The target is a MoaD/ThiS family protein from Bacteroidota, possibly a single domain of it.

Target sequence: MMEIRLMSYGGLTDITGSDALGFAIPQQAFTVAKFKSLLLARYPALEGKTFRIAVNERFVEGEFEVGSGDNVALIPPFSGG

Starting antibody Fv, numbered sequentially along each chain: VH: QVQLVQSGAEVKKPGSSVKVSCKASGGTINTLEISWVRQAPGQGLEWMGWIFSLLDIINYAQKFQGRVIITADESSNTAYMELNSLKSEDTAVYYCAKVREDITGNVIYIRRSALDIWGQGTMVTVSS VL: DIVLTQTPLSLPVSLGDQASISCRSSQSLLNSFGVTFFHWYLQKPGQSPKLLIYKVSNRASGVPDRFSGSGSGTDFTLKISRVEAEDLGVYFCSQDTDSSPPTFGAGTKLELK

Predicted complex (target, then binder):
Amino acid sequence: MMEIRLMSYGGLTDITGSDALGFAIPQQAFTVAKFKSLLLARYPALEGKTFRIAVNERFVEGEFEVGSGDNVALIPPFSGG
Amino acid sequence: QVQLVQSGAEVKKPGSSVKVSCKASGGTINTLEISWVRQAPGQGLEWMGWIFSLLDIINYAQKFQGRVIITADESSNTAYMELNSLKSEDTAVYYCAKVREDITGNVIYIRRSALDIWGQGTMVTVSS
Amino acid sequence: DIVLTQTPLSLPVSLGDQASISCRSSQSLLNSFGVTFFHWYLQKPGQSPKLLIYKVSNRASGVPDRFSGSGSGTDFTLKISRVEAEDLGVYFCSQDTDSSPPTFGAGTKLELK
């Protein structure tokens, strides 16, 4: 069983309903792309939003593997100001 | 309002295979977590495996590992369970069931929840 | 695998009786986050199982308040305050903890005397 923490920032928190959510998943690892698919299925309002994904404070691409204990952050674009 | 409708009863010979279908409506099969559970006549319930095709995750009970294949087909909105090398002790009603979506303490648990919607069951009889 | 032992296996009742069904786990079901994935199902004759109680004490949608679940650790109880004809059938407990695949109790048949 793997635990992943999802951190949402800015207006994305309104869509996910929390700035911090846990996911307990019965798999040792899977890609950021698959995790994003789960998020889009659960939170359809993310579909039109621009954001980057960071894992443990590093920006990553879809093939990056997420493991147990990782923090995944949804980071909105710079908004000026 | 998710509903699961299974294929009809089957009579099979030992050594053959069976493939039971589980068609979803009111939801998209790839976003549903589907478990397969069987019940031999006069017996309790036995978990066989689970699929969450959105994440490409499949878990099999160790007892069935190597004999069971669980799949999902998005185009037909249908999950399938295939059991190979049938024996008389495989005679049972086979159920598909949806895992309830649940959040406890700001944690979303995948698989680890109750089965809230069940198909009607498919009787598979294995006899010579 | 975690074994769930239900008692009694058969529970004869009259309509209007209180009923109590026990389920004992071979090991504690309390996980490190304080969550207990323990559930009750009712299977009426000729029907699929139906979820009754999830996570020990939460009634599923449409389940009357005469049903209540309780327990912790290894010992769990389902109670029916006033049995009605629609409550007759076989009750199964189940668990899905990290240390085991999902398992079910053998069932308790609630039937008329």
């Amino acid at each position: 069983m793997m635990e992943i923490r999802l951190m949402s920032y800015g207006g994305l928190t309104d869509i996910t309903g929390s700035d911090a959510l846990g996911f307990a998943i019965p798999q040792q690892a899977f890609t950021v792309a698959k995790f994003k698919s789960l998020l889009l299925a659960r939170y359809p309002a993310l579909e039109g939003k621009t954001f980057r994904i960071a894992v443990n404070e590093r920006f990553v691409e879809g093939e990056f593997e997420v493991g147990s204990g990782d923090n995944v952050a949804l980071i909105p674009p710079f908004s000026g100001g | 309002q998710v509903q699961l409708v299974q294929s009809g009863a089957e009579v099979k010979k030992p050594g053959s295979s069976v493939k039971v279908s589980c068609k979803a409506s009111g939801g998209t099969i790839n976003t549903l977590e589907i478990s397969w559970v069987r019940q031999a006549p006069g017996q309790g319930l036995e978990w066989m495996g689970w699929i969450f095709s959105l994440l490409d995750i499949i878990n099999y009970a160790q007892k069935f590992q190597g004999r069971v294949i669980i799949t999902a087909d998005e185009s037909s909105n249908t999950a399938y369970m295939e059991l190979n090398s049938l024996k008389s002790e495989d005679t049972a009603v086979y159920y598909c069931a949806k895992v309830r979506e649940d959040i406890t303490g700001n944690v979303i648990y995948i698989r680890r929840s109750a089965l809230d919607i069940w198909g009607q069951g498919t009787m598979v009889t294995v006899s010579s | 695998d975690i074994v769930l032992t239900q008692t009694p296996l058969s529970l004869p009742v009259s309509l209007g009786d209180q009923a109590s069904i026990s389920c004992r786990s071979s090991q504690s079901l309390l996980n490190s986050f304080g969550v207990t994935f323990f559930h009750w199902y009712l299977q009426k004759p000729g029907q699929s199982p139906k979820l009754l109680i999830y996570k020990v004490s939460n009634r599923a949608s449409g389940v009357p308040d005469r049903f209540s679940g309780s327990g912790s650790g290894t010992d769990f109880t389902l109670k029916i305050s006033r049995v009605e004809a629609e409550d007759l059938g076989v009750y199964f407990c189940s668990q899905d903890t990290d240390s085991s695949p999902p398992t079910f109790g053998a069932g308790t048949k609630l039937e008329l005397k």

All structures and binding changes here come from a prediction model's view of each variant's interface, not from measurement.

The first trial, heavy L54F/L55E/D56Y, greatly reduced predicted binding. In the starting CDR-H2, heavy Leu54 lay against target Ser37 and Leu38, heavy Leu55 against target Lys34 and Leu38, and heavy Asp56 formed a salt bridge with that lysine. The variant could not be placed reliably. Putting a charge against a hydrophobic helix face while removing an ion pair probably cost too much, and the starting design remained the running best.

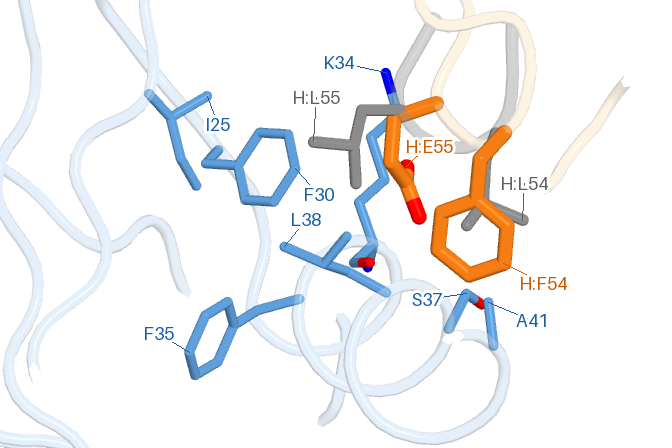
Heavy L54F and L55E near target Lys34, Ser37 and Leu38, with old side chains gray, new ones orange and target residues blue. Here and below, any dashes link polar atoms that lie close in one sampled model; some don't hold up in repeat predictions, and the text doesn't count them.

Computed binding also fell steeply with heavy I57T/I108L/I110Q, which left the binding geometry uncertain. Heavy Ile57 had touched target Gln27. In CDR-H3, heavy Ile108 and Ile110 had hydrogen-bonded backbone to backbone with the target strand at Gly22 and Ala24, while their side chains covered target Phe23, Arg42, Ile25 and Pro26. Isoleucine's β-branching suits an extended strand, and neither leucine nor glutamine shares it, which may have mattered.

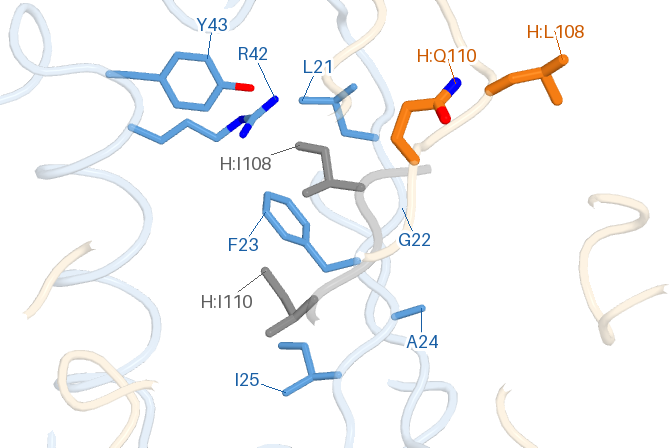
Heavy I108L and I110Q, overlaid on the earlier pose, beside target Gly22 to Ile25 and Arg42.

Heavy I57V/N59I/I108V left predicted binding essentially unchanged, and the swaps were not kept. Heavy Val57 still met target Gln27, and heavy Ile59 rested on target Pro26, which the asparagine had only grazed. Heavy Val108 preserved the backbone bonds and packing of the isoleucine and added target Leu21. A smaller β-branched hydrophobe thus seemed acceptable there.

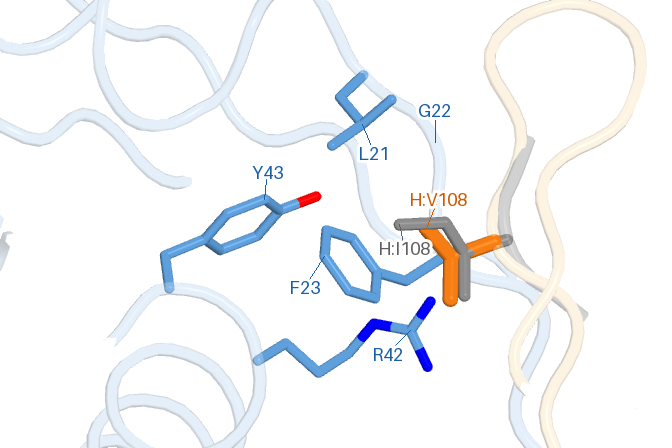
Heavy I108V among target Leu21, Phe23 and Arg42.

The next trial, heavy D56Y/R111N with light D98G, was strongly disfavored by the calculation. Heavy Tyr56 lay against target Lys34 but could not replace the salt bridge. Heavy Asn111 made fuller contact with target Pro26 than the arginine had, while light Gly98 lost a faint contact with target Met1. The missing charge pair was the likeliest cause.

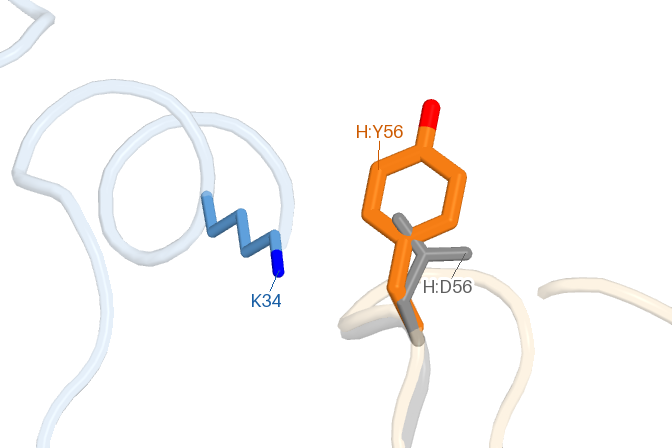
Heavy D56Y next to target Lys34.

With heavy I57T/I108L and light D98W, computed binding dropped sharply and no dependable complex emerged. Light Asp98 had only brushed target Met1. The two heavy swaps repeated those of the second trial, casting suspicion on a polar threonine by target Gln27, a leucine in the paired strand, or both.

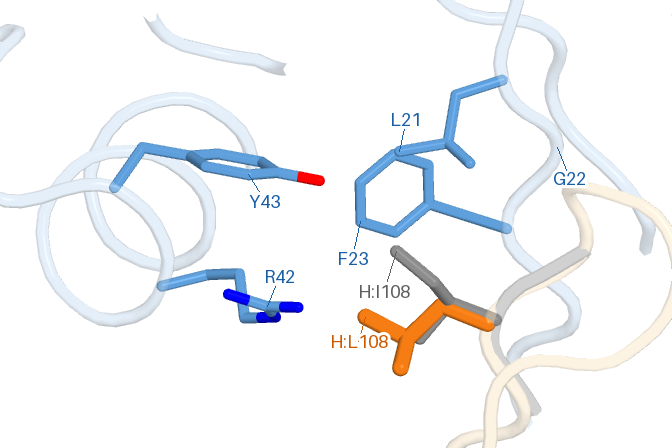
Heavy I108L beside target Gly22, Phe23 and Arg42.

Heavy N106M/R112S with light D98Q reduced predicted binding. Heavy Met106 kept the backbone bond to target Gly22 but lost the asparagine's packing on target Leu21. Heavy Ser112 let go of target Met1, which light Gln98 picked up. Target Arg42 traded its salt bridge with heavy Glu101 for one with heavy Glu33 and lost contact with heavy Ile108. Thinner packing along the strand may explain the decline.

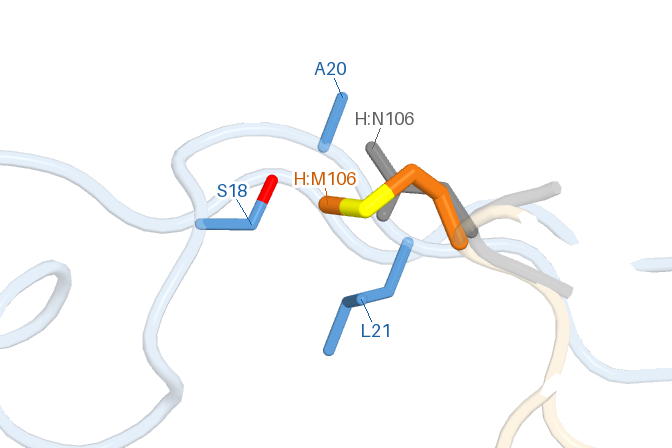
Heavy N106M near target Ser18, Ala20 and Leu21.

The calculation heavily disfavored heavy I103F/I108N/R111N. Heavy residue 103 merely shifted from skimming target Arg42 to skimming target Tyr43, and heavy Asn111 again met target Pro26. Heavy Asn108 retained both backbone bonds and its contact with target Phe23, but no longer packed on target Arg42, which gained a salt bridge to heavy Glu33. Strand pairing alone was apparently insufficient, perhaps because an amide covers this patch poorly.

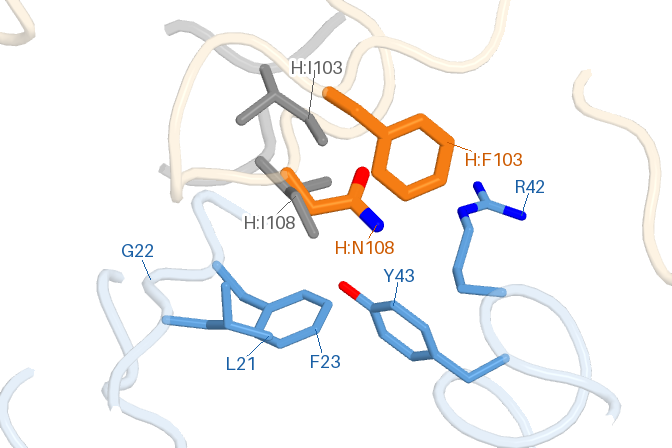
Heavy I108N and I103F around target Phe23, Arg42 and Tyr43.

Heavy L54Q/L55D with light F33H sent computed binding far down, with no trustworthy pose. Both heavy leucines had covered target Leu38, and light Phe33 had rested on target Glu3. All three became more polar. Shedding water from an amide and a carboxylate to set them against a leucine is costly, a plausible reason for the loss.

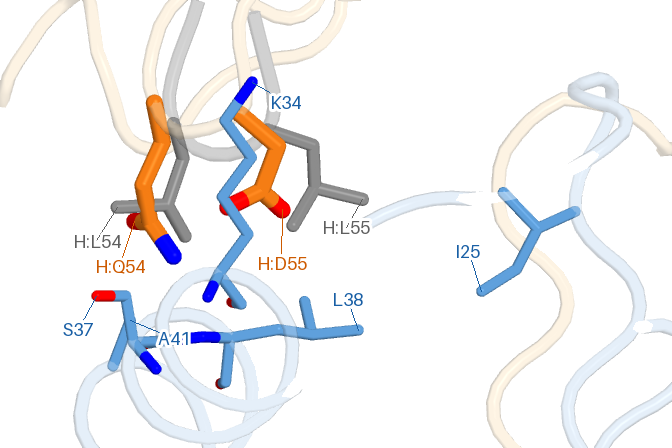
Heavy L54Q and L55D, superposed on the earlier pose, facing target Lys34, Ser37 and Leu38.

Predicted binding was much reduced by heavy T31R/L55F/R111F. Heavy Arg31 and Phe111 turned marginal contacts with target Ala41 and Pro26, respectively, into packing. Heavy Phe55 kept target Lys34 and Leu38 and also reached target Ile25, Phe30 and Phe35. These contacts did not explain the result, a reminder that touching more residues need not mean fitting better.

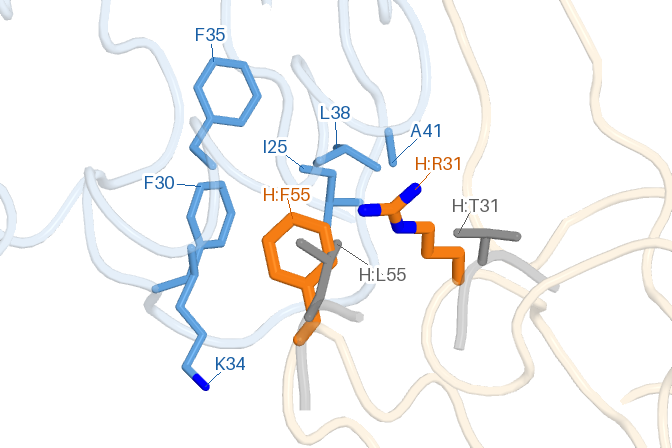
Heavy L55F and T31R with target Ile25, Phe30, Phe35, Leu38 and Ala41.

For heavy L54M/D56N/N106V, computed binding went down a long way, and the pose shifted. Heavy Met54 kept the leucine's contacts and added target Ala41, but neutral heavy Asn56 disengaged from target Lys34. Heavy Val106 held its backbone bond while losing target Leu21, and heavy Ile108 came off target Arg42. Since asparagine closely matches aspartate in shape, position 56 probably depended on charge.

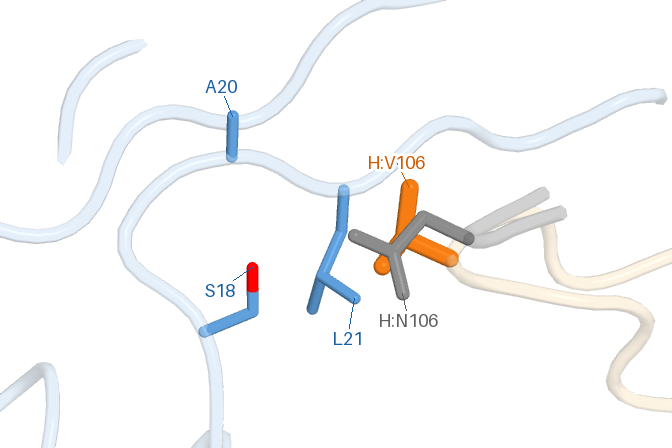
Heavy N106V alongside target Ser18, Ala20 and Leu21.

Heavy E33G/V107I/R112P improved predicted binding and became the running best. Heavy residue 33 had no stable target contact before or after, heavy Ile107 lay on target Gly22 as the valine had, and heavy Pro112 gave up target Met1. Elsewhere, heavy Arg111 took over that methionine, heavy Ile110 reached target Leu38, and heavy Leu55 hydrogen-bonded to target Gln28 through the backbone, while heavy Trp50, Asp56 and Glu101 lost some packing. The benefit looked indirect, perhaps a reshaping of CDR-H3 by the proline or by room freed at the glycine.

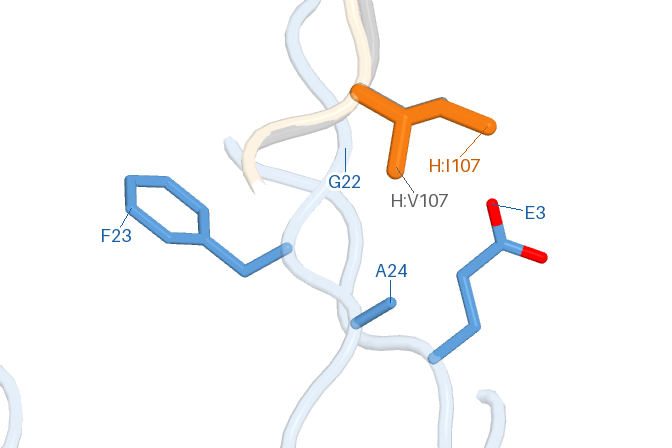
Heavy V107I beside target Gly22, Phe23 and Ala24.

Against this new running best, heavy L55Y/I103V/I108L was disfavored by the calculation. Heavy Leu108 preserved the isoleucine's contacts, so leucine could fit the strand, and heavy Val103 remained peripheral. Heavy Tyr55 lost target Lys34, and the backbone bond moved from target Gln28 to Gln27. Heavy Phe52 and Ile110 left target Leu38, and heavy Leu54 left target Ser37, suggesting that the bulky ring loosened the fit around the helix.

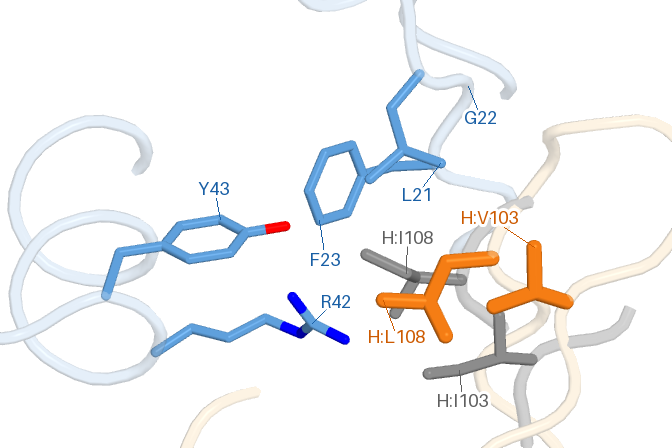
Heavy I108L and I103V near target Leu21, Phe23 and Arg42.

Heavy D56Y/I57M/R111K brought a large reduction in predicted binding. Heavy Met57 spread from target Pro26 onto Ile25 and Gln28, while heavy Leu55 lost target Ile25. Heavy Lys111 stayed on target Met1. Heavy Tyr56 once more exchanged the salt bridge to target Lys34 for simple packing, strengthening the inference that an acid belonged there.

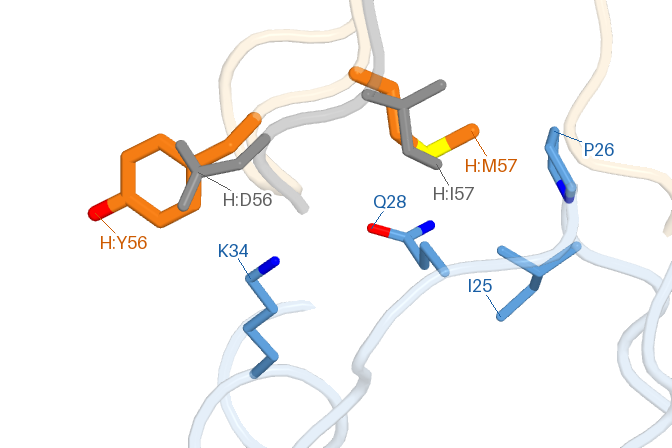
Heavy I57M and D56Y with target Ile25, Pro26, Gln28 and Lys34.

Computed binding plunged with heavy I103L/I107N/Y109E, and the model found no convincing arrangement. Heavy Ile103 had been at the fringe of target Arg42, whereas heavy Ile107 and Tyr109 had covered target Gly22 and Ala24. Those small residues offer no side-chain polar partners, and a glutamate might also have been repelled by nearby target Glu3.

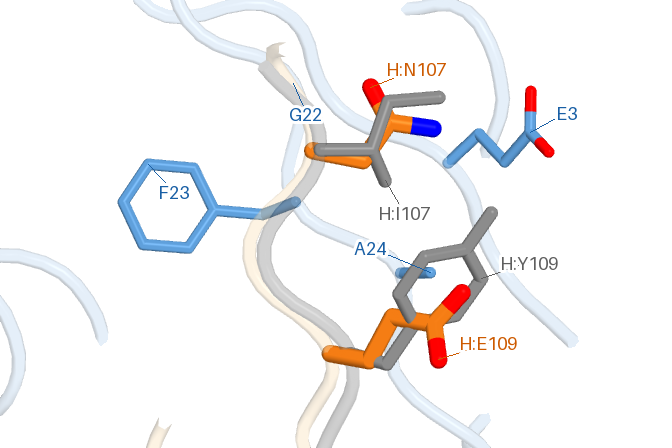
Heavy I107N and Y109E near target Glu3, Gly22 and Ala24.

The trial of heavy T31I/Y109D with light D98W was likewise strongly disfavored by the calculation. Heavy Ile31 stayed on target Ala41, and light Trp98 packed on target Met1 in place of heavy Arg111. Heavy Asp109 hardly reached target Ala24, which the tyrosine ring had covered. Taken with the previous trial, this suggested that an acid was a poor substitute for the ring.

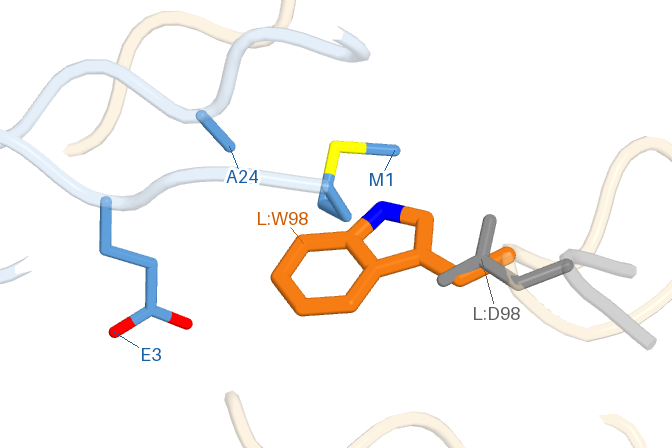
Light D98W near target Met1, Glu3 and Ala24.

Computed binding went up with heavy I103Q/Y109F and light S32R, which were carried forward into the running best. Heavy Gln103 hydrogen-bonded to target Arg42, which the isoleucine had scarcely contacted. Heavy Phe109 still covered target Ala24 without the hydroxyl, although heavy Ile107 lost its packing on target Gly22. Light Arg32 formed a salt bridge with target Glu3 where serine had made no lasting contact, and light Phe33 packed on the same glutamate. Giving two charged target residues polar partners plausibly helped, though the swaps were not tested separately.

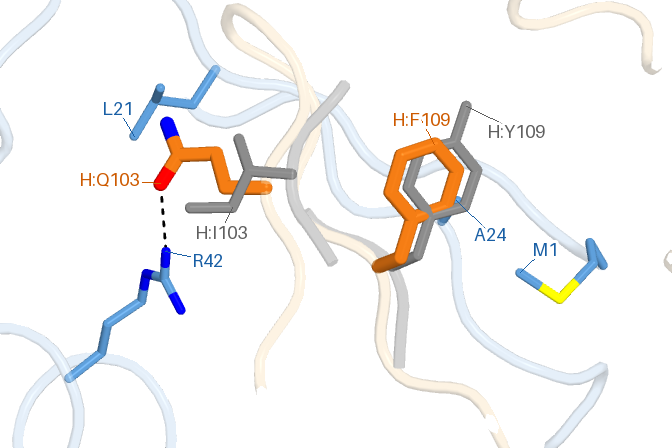
Heavy Y109F and I103Q with target Met1, Leu21, Ala24 and Arg42.

Predicted binding was reduced by heavy N106E/F109Y with light F33L. Heavy Glu106 kept the asparagine's contacts and added a hydrogen bond to target Ser18, and heavy Tyr109 still lay on target Ala24. Light Leu33, however, lost the ring's contacts with target Glu3 and Ala24. Light Arg32 also lost its salt bridge, and heavy Arg111 left target Met1, so the light-chain phenylalanine may have supported this whole edge.

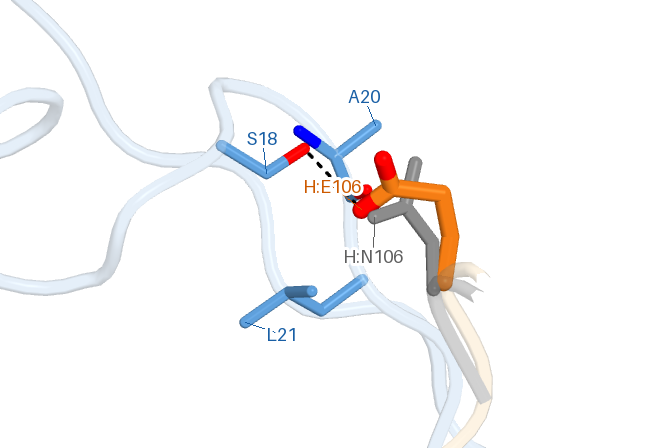
Heavy N106E next to target Ser18, Ala20 and Leu21.

Heavy L54Y/L55D/I108R drove computed binding far down and gave no reliable complex. Heavy Leu54 had lain on target Ser37 and Leu38, and heavy Leu55 among target Ile25, Phe30, Lys34 and Leu38, a largely hydrophobic setting for an aspartate. Heavy Ile108 had packed on target Phe23 and Arg42, where an arginine would face a like charge. Either mismatch could have been responsible.

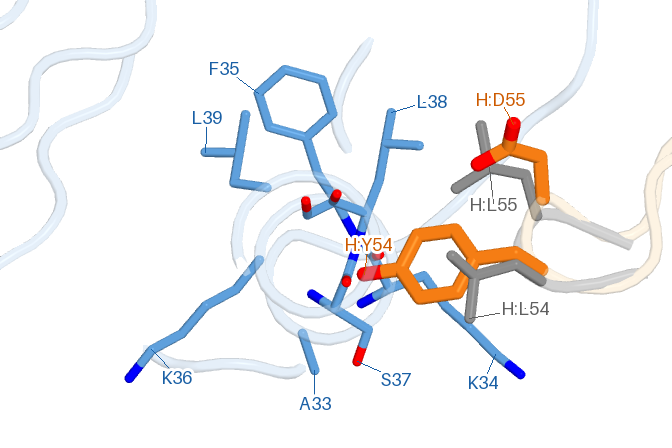
Heavy L55D and L54Y, placed on the earlier pose, against target Lys34, Ser37 and Leu38.

The best design overall carried heavy E33G/I103Q/V107I/Y109F/R112P and light S32R. Its predicted binding was greatly improved over the start, and its interface was modelled with confidence.

Final sequence: VH: QVQLVQSGAEVKKPGSSVKVSCKASGGTINTLGISWVRQAPGQGLEWMGWIFSLLDIINYAQKFQGRVIITADESSNTAYMELNSLKSEDTAVYYCAKVREDQTGNIIFIRPSALDIWGQGTMVTVSS VL: DIVLTQTPLSLPVSLGDQASISCRSSQSLLNRFGVTFFHWYLQKPGQSPKLLIYKVSNRASGVPDRFSGSGSGTDFTLKISRVEAEDLGVYFCSQDTDSSPPTFGAGTKLELK

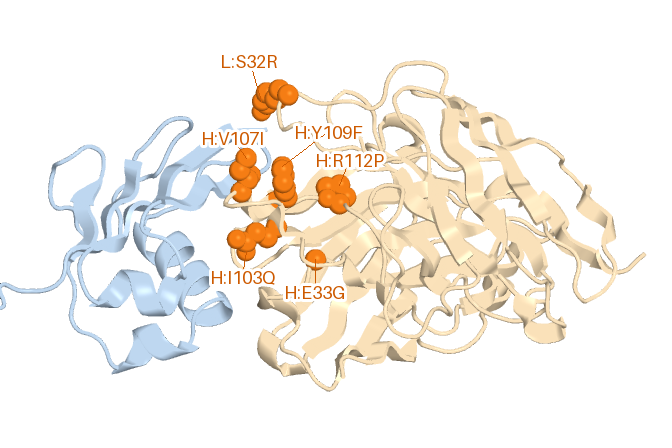
The whole final complex, with the target pale blue, the binder pale orange and side chains that differ from the start as orange spheres.

The predictions favored a binder that held both a strand and a helix of this target. Along the strand, heavy Asn106, Ile108 and Ile110 paired with the backbone of target Gly22 and Ala24. The preferred side chains were β-branched hydrophobes at heavy 108 and 110, with valine tolerated at 108, and an aromatic ring at heavy 109. On the helix, they were leucines at heavy 54 and 55 over target Leu38, and aspartate at heavy 56 facing target Lys34.

At the rim, the calculation favored heavy Gln103 toward target Arg42 and light Arg32, beside light Phe33, toward target Glu3. Heavy Gly33, Ile107 and Pro112 were favored as a group, probably for an indirect effect. Disfavored variants tended to neutralize heavy 56, put acids or large rings at heavy 55, or bring polar or charged side chains into heavy 107 to 110. Because the swaps came in groups, preferences at single positions remained inferences, and extra contacts alone were no guide to better predicted binding.